# Editing a minibinder against a UPF0042 protein

The target was the UPF0042 nucleotide-binding protein from Actinomycetes.

Target sequence: MSTPPIRIVSFGYLHDAPPEAELVVDVRQLLRDPARMKGAGLLDQDGRDAAVRQVVLSTPGAATLLDILSQAVDVARVTRKPMTIAFGCAGGRHRSVALAEVLAGLLDAEGVTVELEHRHVHLPRVVREGDDREGHRR

Starting binder sequence: PAFSIEISDRFLDYLASLDADPEEAIRRLFERIARAILASRGGAPEREVDEYVEELMAAYRRRRR

In silico complex, binder last:
Amino acid sequence: MSTPPIRIVSFGYLHDAPPEAELVVDVRQLLRDPARMKGAGLLDQDGRDAAVRQVVLSTPGAATLLDILSQAVDVARVTRKPMTIAFGCAGGRHRSVALAEVLAGLLDAEGVTVELEHRHVHLPRVVREGDDREGHRR
Amino acid sequence: PAFSIEISDRFLDYLASLDADPEEAIRRLFERIARAILASRGGAPEREVDEYVEELMAAYRRRRR
């Protein structure tokens, strides 16, 4: 008998409301100083990059959060019920993507079937005055 | 806080289905979440944890009436 897959979604609050999920994790205040990413030269990268993940993971509370979420996944698996965990940050490119990638990797390493979706990671940054893009959000 | 977590009633039902004392299982989850959230802002004094847990439990119990 197969267990429903664990679904992990990242999104940006600036782009959309949270998706339907059993747990919605708001990480807009994680790394409250974007200059830390700017100082490390990471603003042009996204949370799928190992360097961005390392910066996000160094934040106090990130490891504890991931531990709580892993245990919640265990509950869904034991009950054989579907579970979606959504991570949201402002733009949906860095913090939320990084945490989703780490959780998905932890679960994959334990043999858990995971579906990972980054809703807004590919939306372009505003790179010029007056530029405004929606990206591939449909 | 560095993060917050919104927990669906559907997930709480999963948790409740596994335990002979469902409210205690839910209270334990809320304690872990409260400690993590409060610790992310520099500290989790037991009184603040207790107050946050009771707020979550009261909301949960209201939905069950």
């Amino acid at each position: 008998m197969s267990t429903p897959p664990i679904r992990i979604v990242s999104f940006g609050y600036l782009h959309d409301a949270p998706p339907e999920a059993e747990l919605v994790v708001d990480v807009r205040q994680l790394l409250r100083d974007p200059a830390r990413m700017k100082g490390a030269g990471l603003l042009d990268q996204d949370g799928r990059d190992a360097a961005v993940r390392q910066v996000v993971l160094s934040t106090p509370g990130a490891a504890t959060l991931l531990d709580i979420l892993s245990q919640a996944v265990d509950v869904a698996r034991v009950t054989r019920k579907p579970m979606t965990i959504a991570f949201g940050c402002a733009g949906g490119r860095h913090r939320s993507v990084a945490l989703a990638e780490v959780l998905a990797g932890l679960l994959d390493a334990e043999g858990v079937t995971v579906e990972l979706e980054h809703r807004h990671v590919h939306l372009p940054r505003v790179v010029r005055e007056g530029d405004d893009r929606e990206g591939h959000r449909r | 806080p560095a993060f917050s977590i919104e927990i669906s009633d559907r997930f709480l039902d999963y948790l409740a289905s596994l335990d002979a004392d469902p409210e205690e299982a839910i209270r334990r989850l809320f304690e872990r979440i409260a400690r993590a959230i409060l610790a992310s802002r520099g500290g989790a004094p037991e009184r603040e944890v207790d107050e946050y847990v009771e707020e979550l439990m009261a909301a949960y119990r209201r939905r069950r009436r």

All structures and effects on binding described here are a prediction model's estimates, presumably reasonable but not measured.

## 1. F to Y at position 11

The first round changed F to Y at position 11, in the binder's first helix, and was predicted to be strongly deleterious. F11 had rested against target E22, L23, A72, V75 and M83, a mostly nonpolar patch where strands meet a helix. Tyrosine lost the helical residues A72 and V75. Nearby, binder Y14 gave up target E22, A76 and a hydrogen bond to the P82 backbone, and instead touched and hydrogen-bonded to T79. The added hydroxyl may have been hard to accommodate among nonpolar side chains. The starting design remained the parent, the design on which the next edit was made.

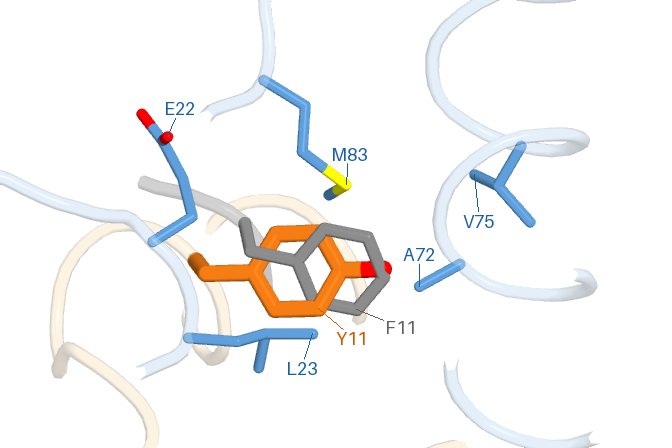
F to Y at position 11, with the old side chain in gray, the new one in orange, and target E22, L23, A72, V75 and M83 in blue. Only one of the repeated predictions is pictured each time, with dashes for its possible hydrogen bonds; only those that persist from model to model count as bonds in the text.

## 2. I to V at position 5

Changing I to V at position 5 came out ahead in the prediction. This residue lay in the binder's strand, between S4 and E6, whose backbones paired with target D26 and V24. Isoleucine had pressed against target V25 and L65, whereas valine only grazed L23, V24, V25 and L65. Lighter contact does not itself explain a gain, but valine keeps the beta-branching that suits a strand, and its smaller size may have let the paired strands sit more comfortably. The V5 design became the parent.

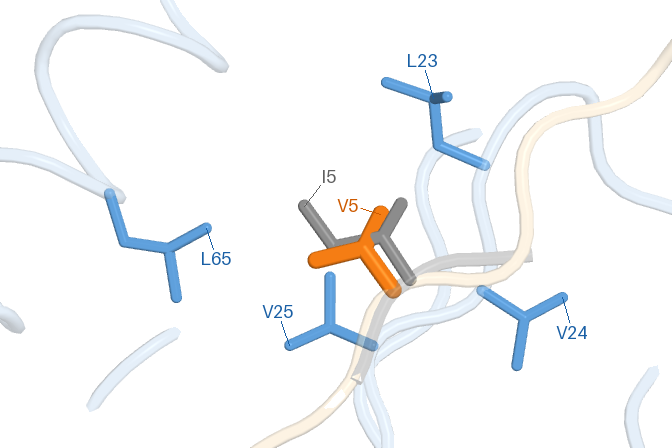
I to V at position 5, with target L23, V24, V25 and L65.

## 3. F to I at position 3

In the loop leading into the binder's strand, F to I at position 3 was predicted to be deleterious. The parent's ring had covered target V27, G61 and L65. Isoleucine kept L65 and reached L30 but lost V27 and G61, while binder A36 picked up target L65. A broad, flat ring probably filled this space between the target's loops and helix better than a branched chain. F3 was kept.

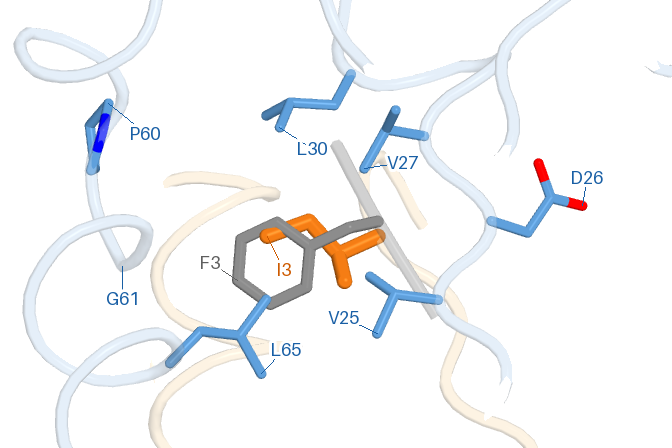
F to I at position 3, shown among target residues including V27, L30, G61 and L65.

## 4. A to M at position 36

The edit A to M at position 36, in the binder's second helix, came out far behind in the prediction. Alanine had touched target T64, and methionine extended that contact to L65 and I68. Elsewhere, binder A2 stopped packing against target L30. The wider reach was therefore no advantage, perhaps because the binder and target helices lay too close to take a long side chain without strain. The parent was unchanged.

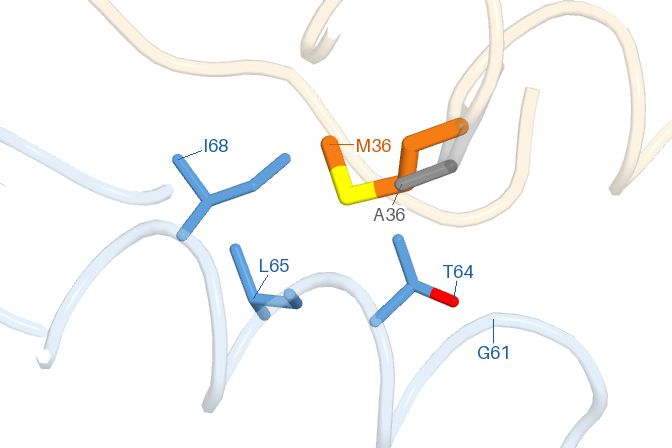
A to M at position 36, facing target G61, T64, L65 and I68.

## 5. I to L at position 7

At the end of the binder's strand, I to L at position 7 was predicted to be deleterious. Both side chains lay against target L23, so the contacts did not explain the difference. The two residues are the same size, but leucine branches farther from the backbone and generally favors strands less, which may have mattered here. The parent retained I7.

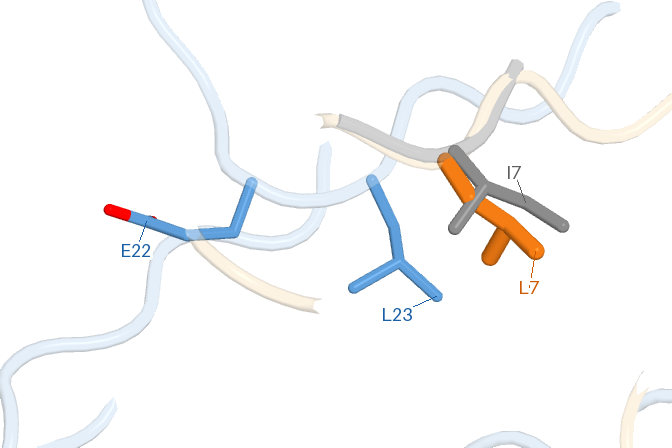
I to L at position 7, beside target E22 and L23.

## 6. F to Y at position 11

This round repeated F to Y at position 11, now on the parent carrying V5, and the edit was predicted to be neutral. Tyrosine preserved the ring's contacts with target E22, L23, A72, V75 and M83, and binder Y14 added a contact with target M83. The large penalty in round 1 may thus have reflected the rearranged packing seen there more than the hydroxyl itself. Tyrosine offered no predicted gain in either background, and F11 stayed.

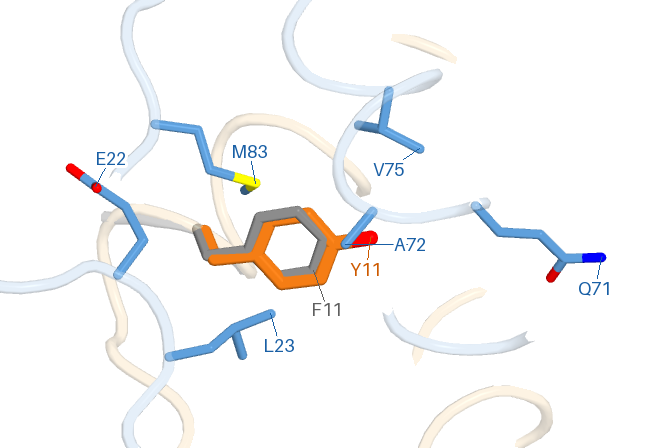
F to Y at position 11, with target E22, L23, Q71, A72, V75 and M83.

## 7. S to T at position 4

With S to T at position 4, in the binder's strand, the design came out about level with the parent in the prediction. Either residue formed a hydrogen bond from its backbone to that of target D26. Such a bond does not involve the side chain, which probably explains why an extra methyl group made little difference. The edit was not carried forward.

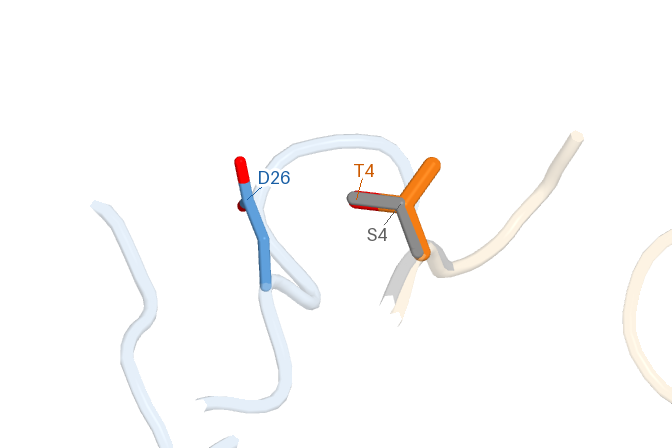
S to T at position 4, next to target D26.

## 8. R to L at position 32

Changing R to L at position 32, in the binder's second helix, was predicted to be deleterious. In the parent, arginine had lain along target I68 and hydrogen-bonded to Q71. Leucine kept the I68 contact but could not form the bond, and neighboring binder I33 lost its own contact with I68. Arginine seemed to suit this mixed surface by offering both a hydrocarbon stem and a far-reaching polar tip. R32 remained in the parent.

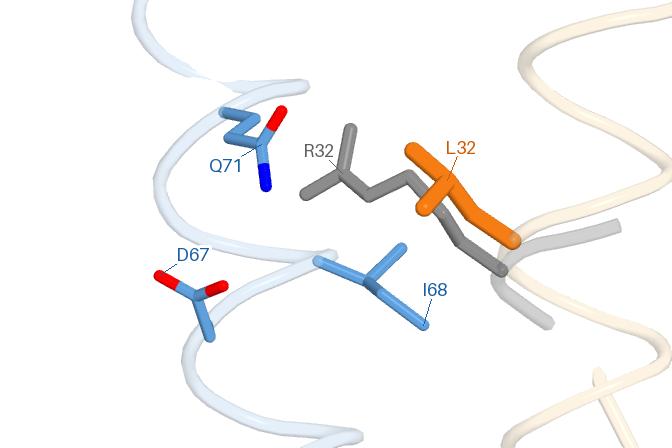
R to L at position 32, opposite target D67, I68 and Q71.

## 9. A to Y at position 36

A turn farther along the same binder helix, A to Y at position 36 was predicted to be strongly deleterious. Tyrosine kept alanine's contact with target T64 and added G61, in the loop just before the target helix. As with methionine, a much larger residue touched more of the target and fared much worse, suggesting that there was little spare room. The edit was dropped.

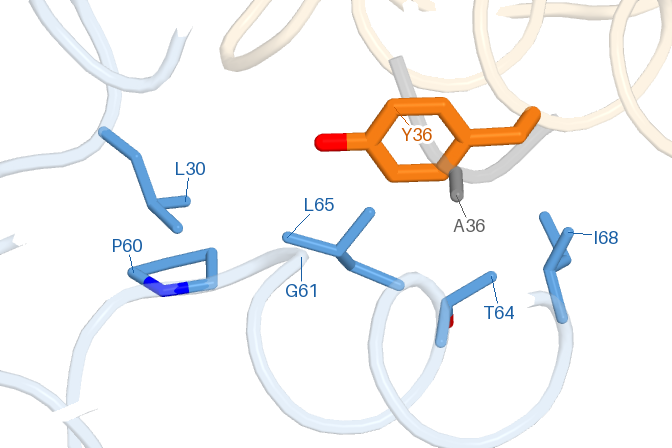
A to Y at position 36, with nearby target residues including G61, T64, L65 and I68.

## 10. L to F at position 29

The edit L to F at position 29, also in the binder's second helix, was predicted to be beneficial. Leucine had only just reached target I68, whereas phenylalanine settled against it. Packing also improved elsewhere, with binder V5 now resting on target V25 and binder A36 on target L65. The larger ring plausibly filled a gap beside the target helix and helped the binder seat more closely. This design, carrying V5 and F29, became the parent.

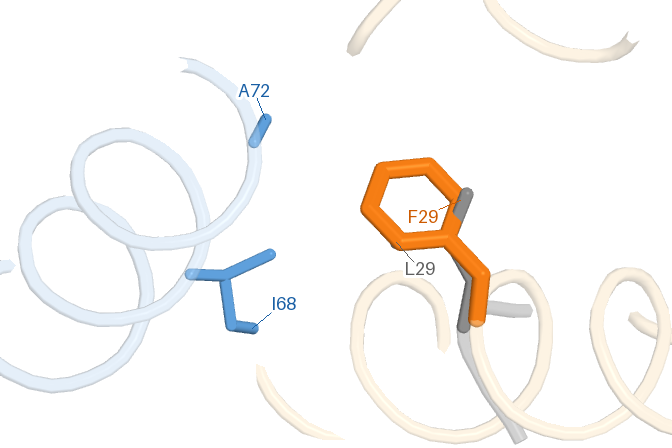
L to F at position 29, with target I68 and A72.

## 11. A to D at position 36

Editing A to D at position 36 left the design behind the new parent in the prediction. Aspartate gave up alanine's contacts with target T64 and L65 and hydrogen-bonded to Q71, farther along the target helix. The binder appeared to shift: its F3, V5 and F29 gained contacts with target I68, L23 and Q71, respectively, while its A2, F11 and L18 lost their packing against target L30, E22 and V78. A charged group was probably a poor match for the snug, largely nonpolar spot that alanine had occupied. A36 was kept.

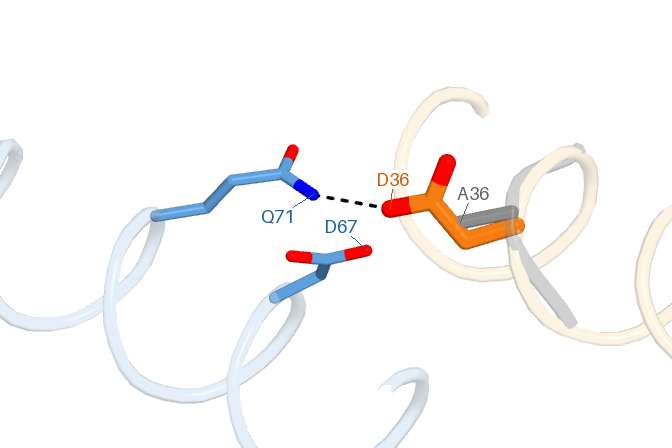
A to D at position 36, with the old binder laid onto the new pose and target D67 and Q71 drawn.

## 12. R to H at position 10

Near the start of the binder's first helix, R to H at position 10 was predicted to be deleterious. Arginine had formed a salt bridge with target E22. Histidine still touched E22 and hydrogen-bonded to it, but the salt bridge was gone. Since histidine is shorter and mostly uncharged at neutral pH, the likely cost was the loss of charge pairing with this acidic loop residue. The parent kept R10.

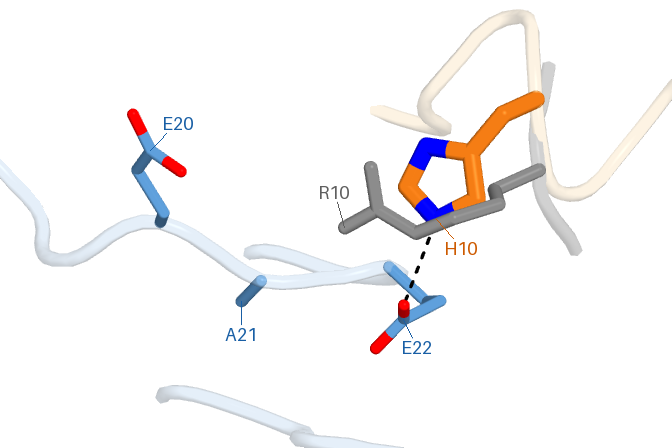
R to H at position 10, near target E20, A21 and E22.

## 13. F to I at position 3

Tried on the parent carrying F29, F to I at position 3 again came out behind in the prediction. This time isoleucine held on to target V27 and L65 and added L30, losing only G61. That loss was common to both attempts. Glycine leaves its backbone exposed, and the ring's ability to reach this surface may have been what set it apart. F3 stayed in place.

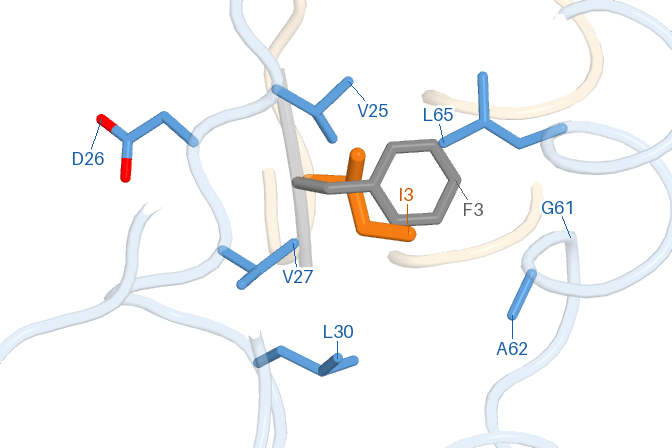
F to I at position 3, with surrounding target residues including V27, L30, G61 and L65.

## 14. R to H at position 32

In the binder's second helix, R to H at position 32 was predicted to be deleterious. Histidine maintained the contact with target I68 but not the hydrogen bond to Q71, just as leucine had. Histidine can form hydrogen bonds, so polarity alone was apparently not enough, and arginine's length or charge probably mattered. The edit was discarded.

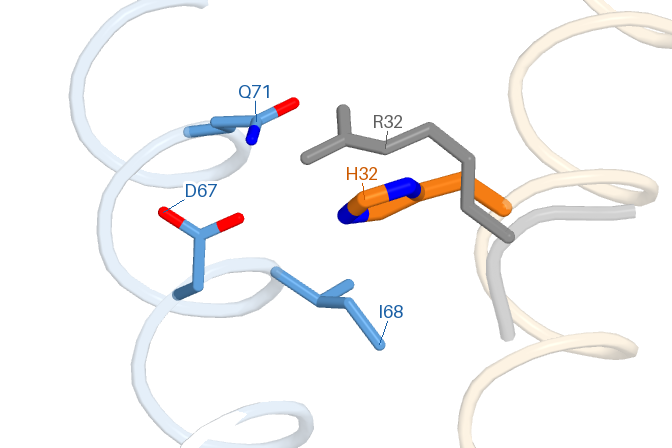
R to H at position 32, alongside target D67, I68 and Q71.

## 15. V to L at position 5

Back in the binder's strand, V to L at position 5 came out behind in the prediction. Both residues sat against target V25, so the contacts offered no explanation. Valine had now outperformed both isoleucine and leucine, consistent with a site that suited a compact side chain, and leucine's lack of beta-branching may also have counted against it. V5 was retained.

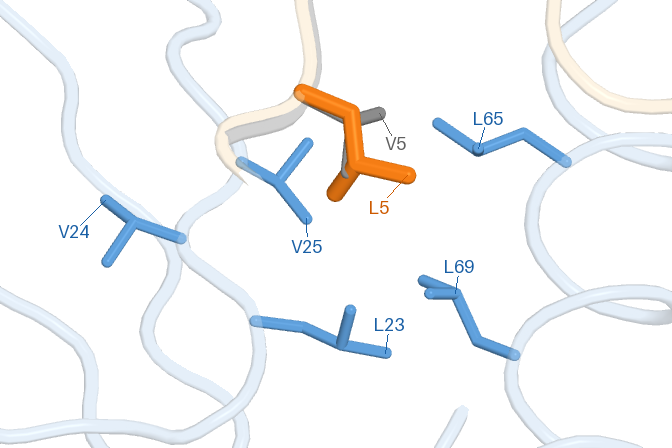
V to L at position 5, with target L23, V24, V25, L65 and L69.

## 16. V to R at position 5

At the same strand position, V to R at position 5 was predicted to be strongly deleterious. Valine had rested on target V25, but the arginine variant could not be placed reliably on the target, so its contacts could not be compared. A long, charged side chain was presumably incompatible with the confined nonpolar space beside the paired strands. The parent stood.

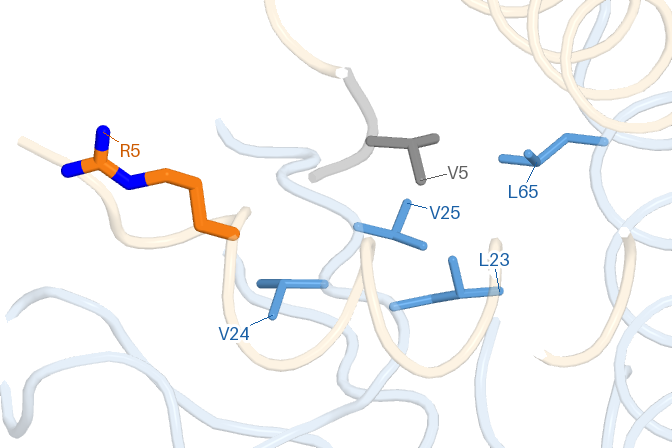
V to R at position 5, with the variant laid onto the parent's pose and target L23, V24, V25 and L65 drawn.

## The resulting design

The best design carried I to V at position 5 and L to F at position 29. It came out ahead of the starting design in the prediction, and its interface was modelled with confidence.

Final binder sequence: PAFSVEISDRFLDYLASLDADPEEAIRRFFERIARAILASRGGAPEREVDEYVEELMAAYRRRRR

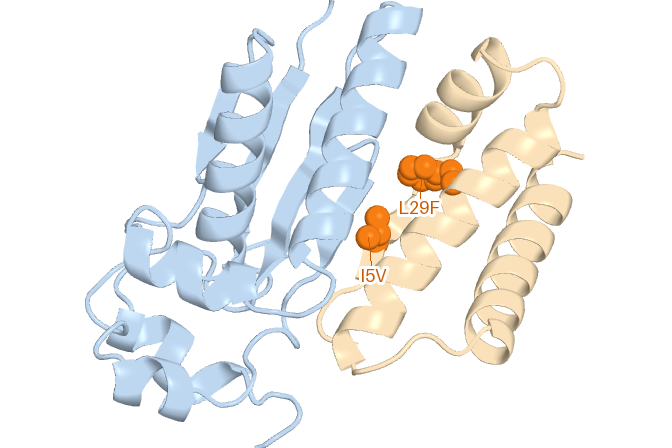
The whole final complex, with the target in pale blue, the binder in pale orange and the edited side chains, V5 and F29, as orange spheres.

## What the predictions favored

The predictions favored a binder strand paired with the target's exposed strand edge and flanking loops, with backbone hydrogen bonds from binder A2, S4, E6 and S8 to target L30, D26, V24 and E22, respectively. The side chains facing the target did best when nonpolar and beta-branched: valine at position 5 against target V25, and isoleucine at 7 against target L23. Position 4 accepted serine or threonine. Position 3 preferred phenylalanine to isoleucine for spanning target V27, G61 and L65.

In the binder's first helix, the favored residues were arginine at 10, pairing with target E22, and phenylalanine at 11, on the patch formed by target L23, A72, V75 and M83. Binder Y14, L15 and L18 extended the interface around target V75, A76, V78 and T79, but were never edited, so their preferences remained untested.

In the second helix, the preferred size depended on the position. Target I68 was best met by an aromatic ring at binder position 29, alongside the unedited I33 and an arginine at 32 that also reached target Q71. Position 36 did best as a small, uncharged alanine against target T64 and L65.

The predictions argued most strongly against bulk at binder position 36 and arginine at 5. They also disfavored aspartate at 36, leucine at 5 or 7, and the shorter replacements tried for R10 and R32, while tyrosine at 11 was neutral at best and strongly deleterious at worst.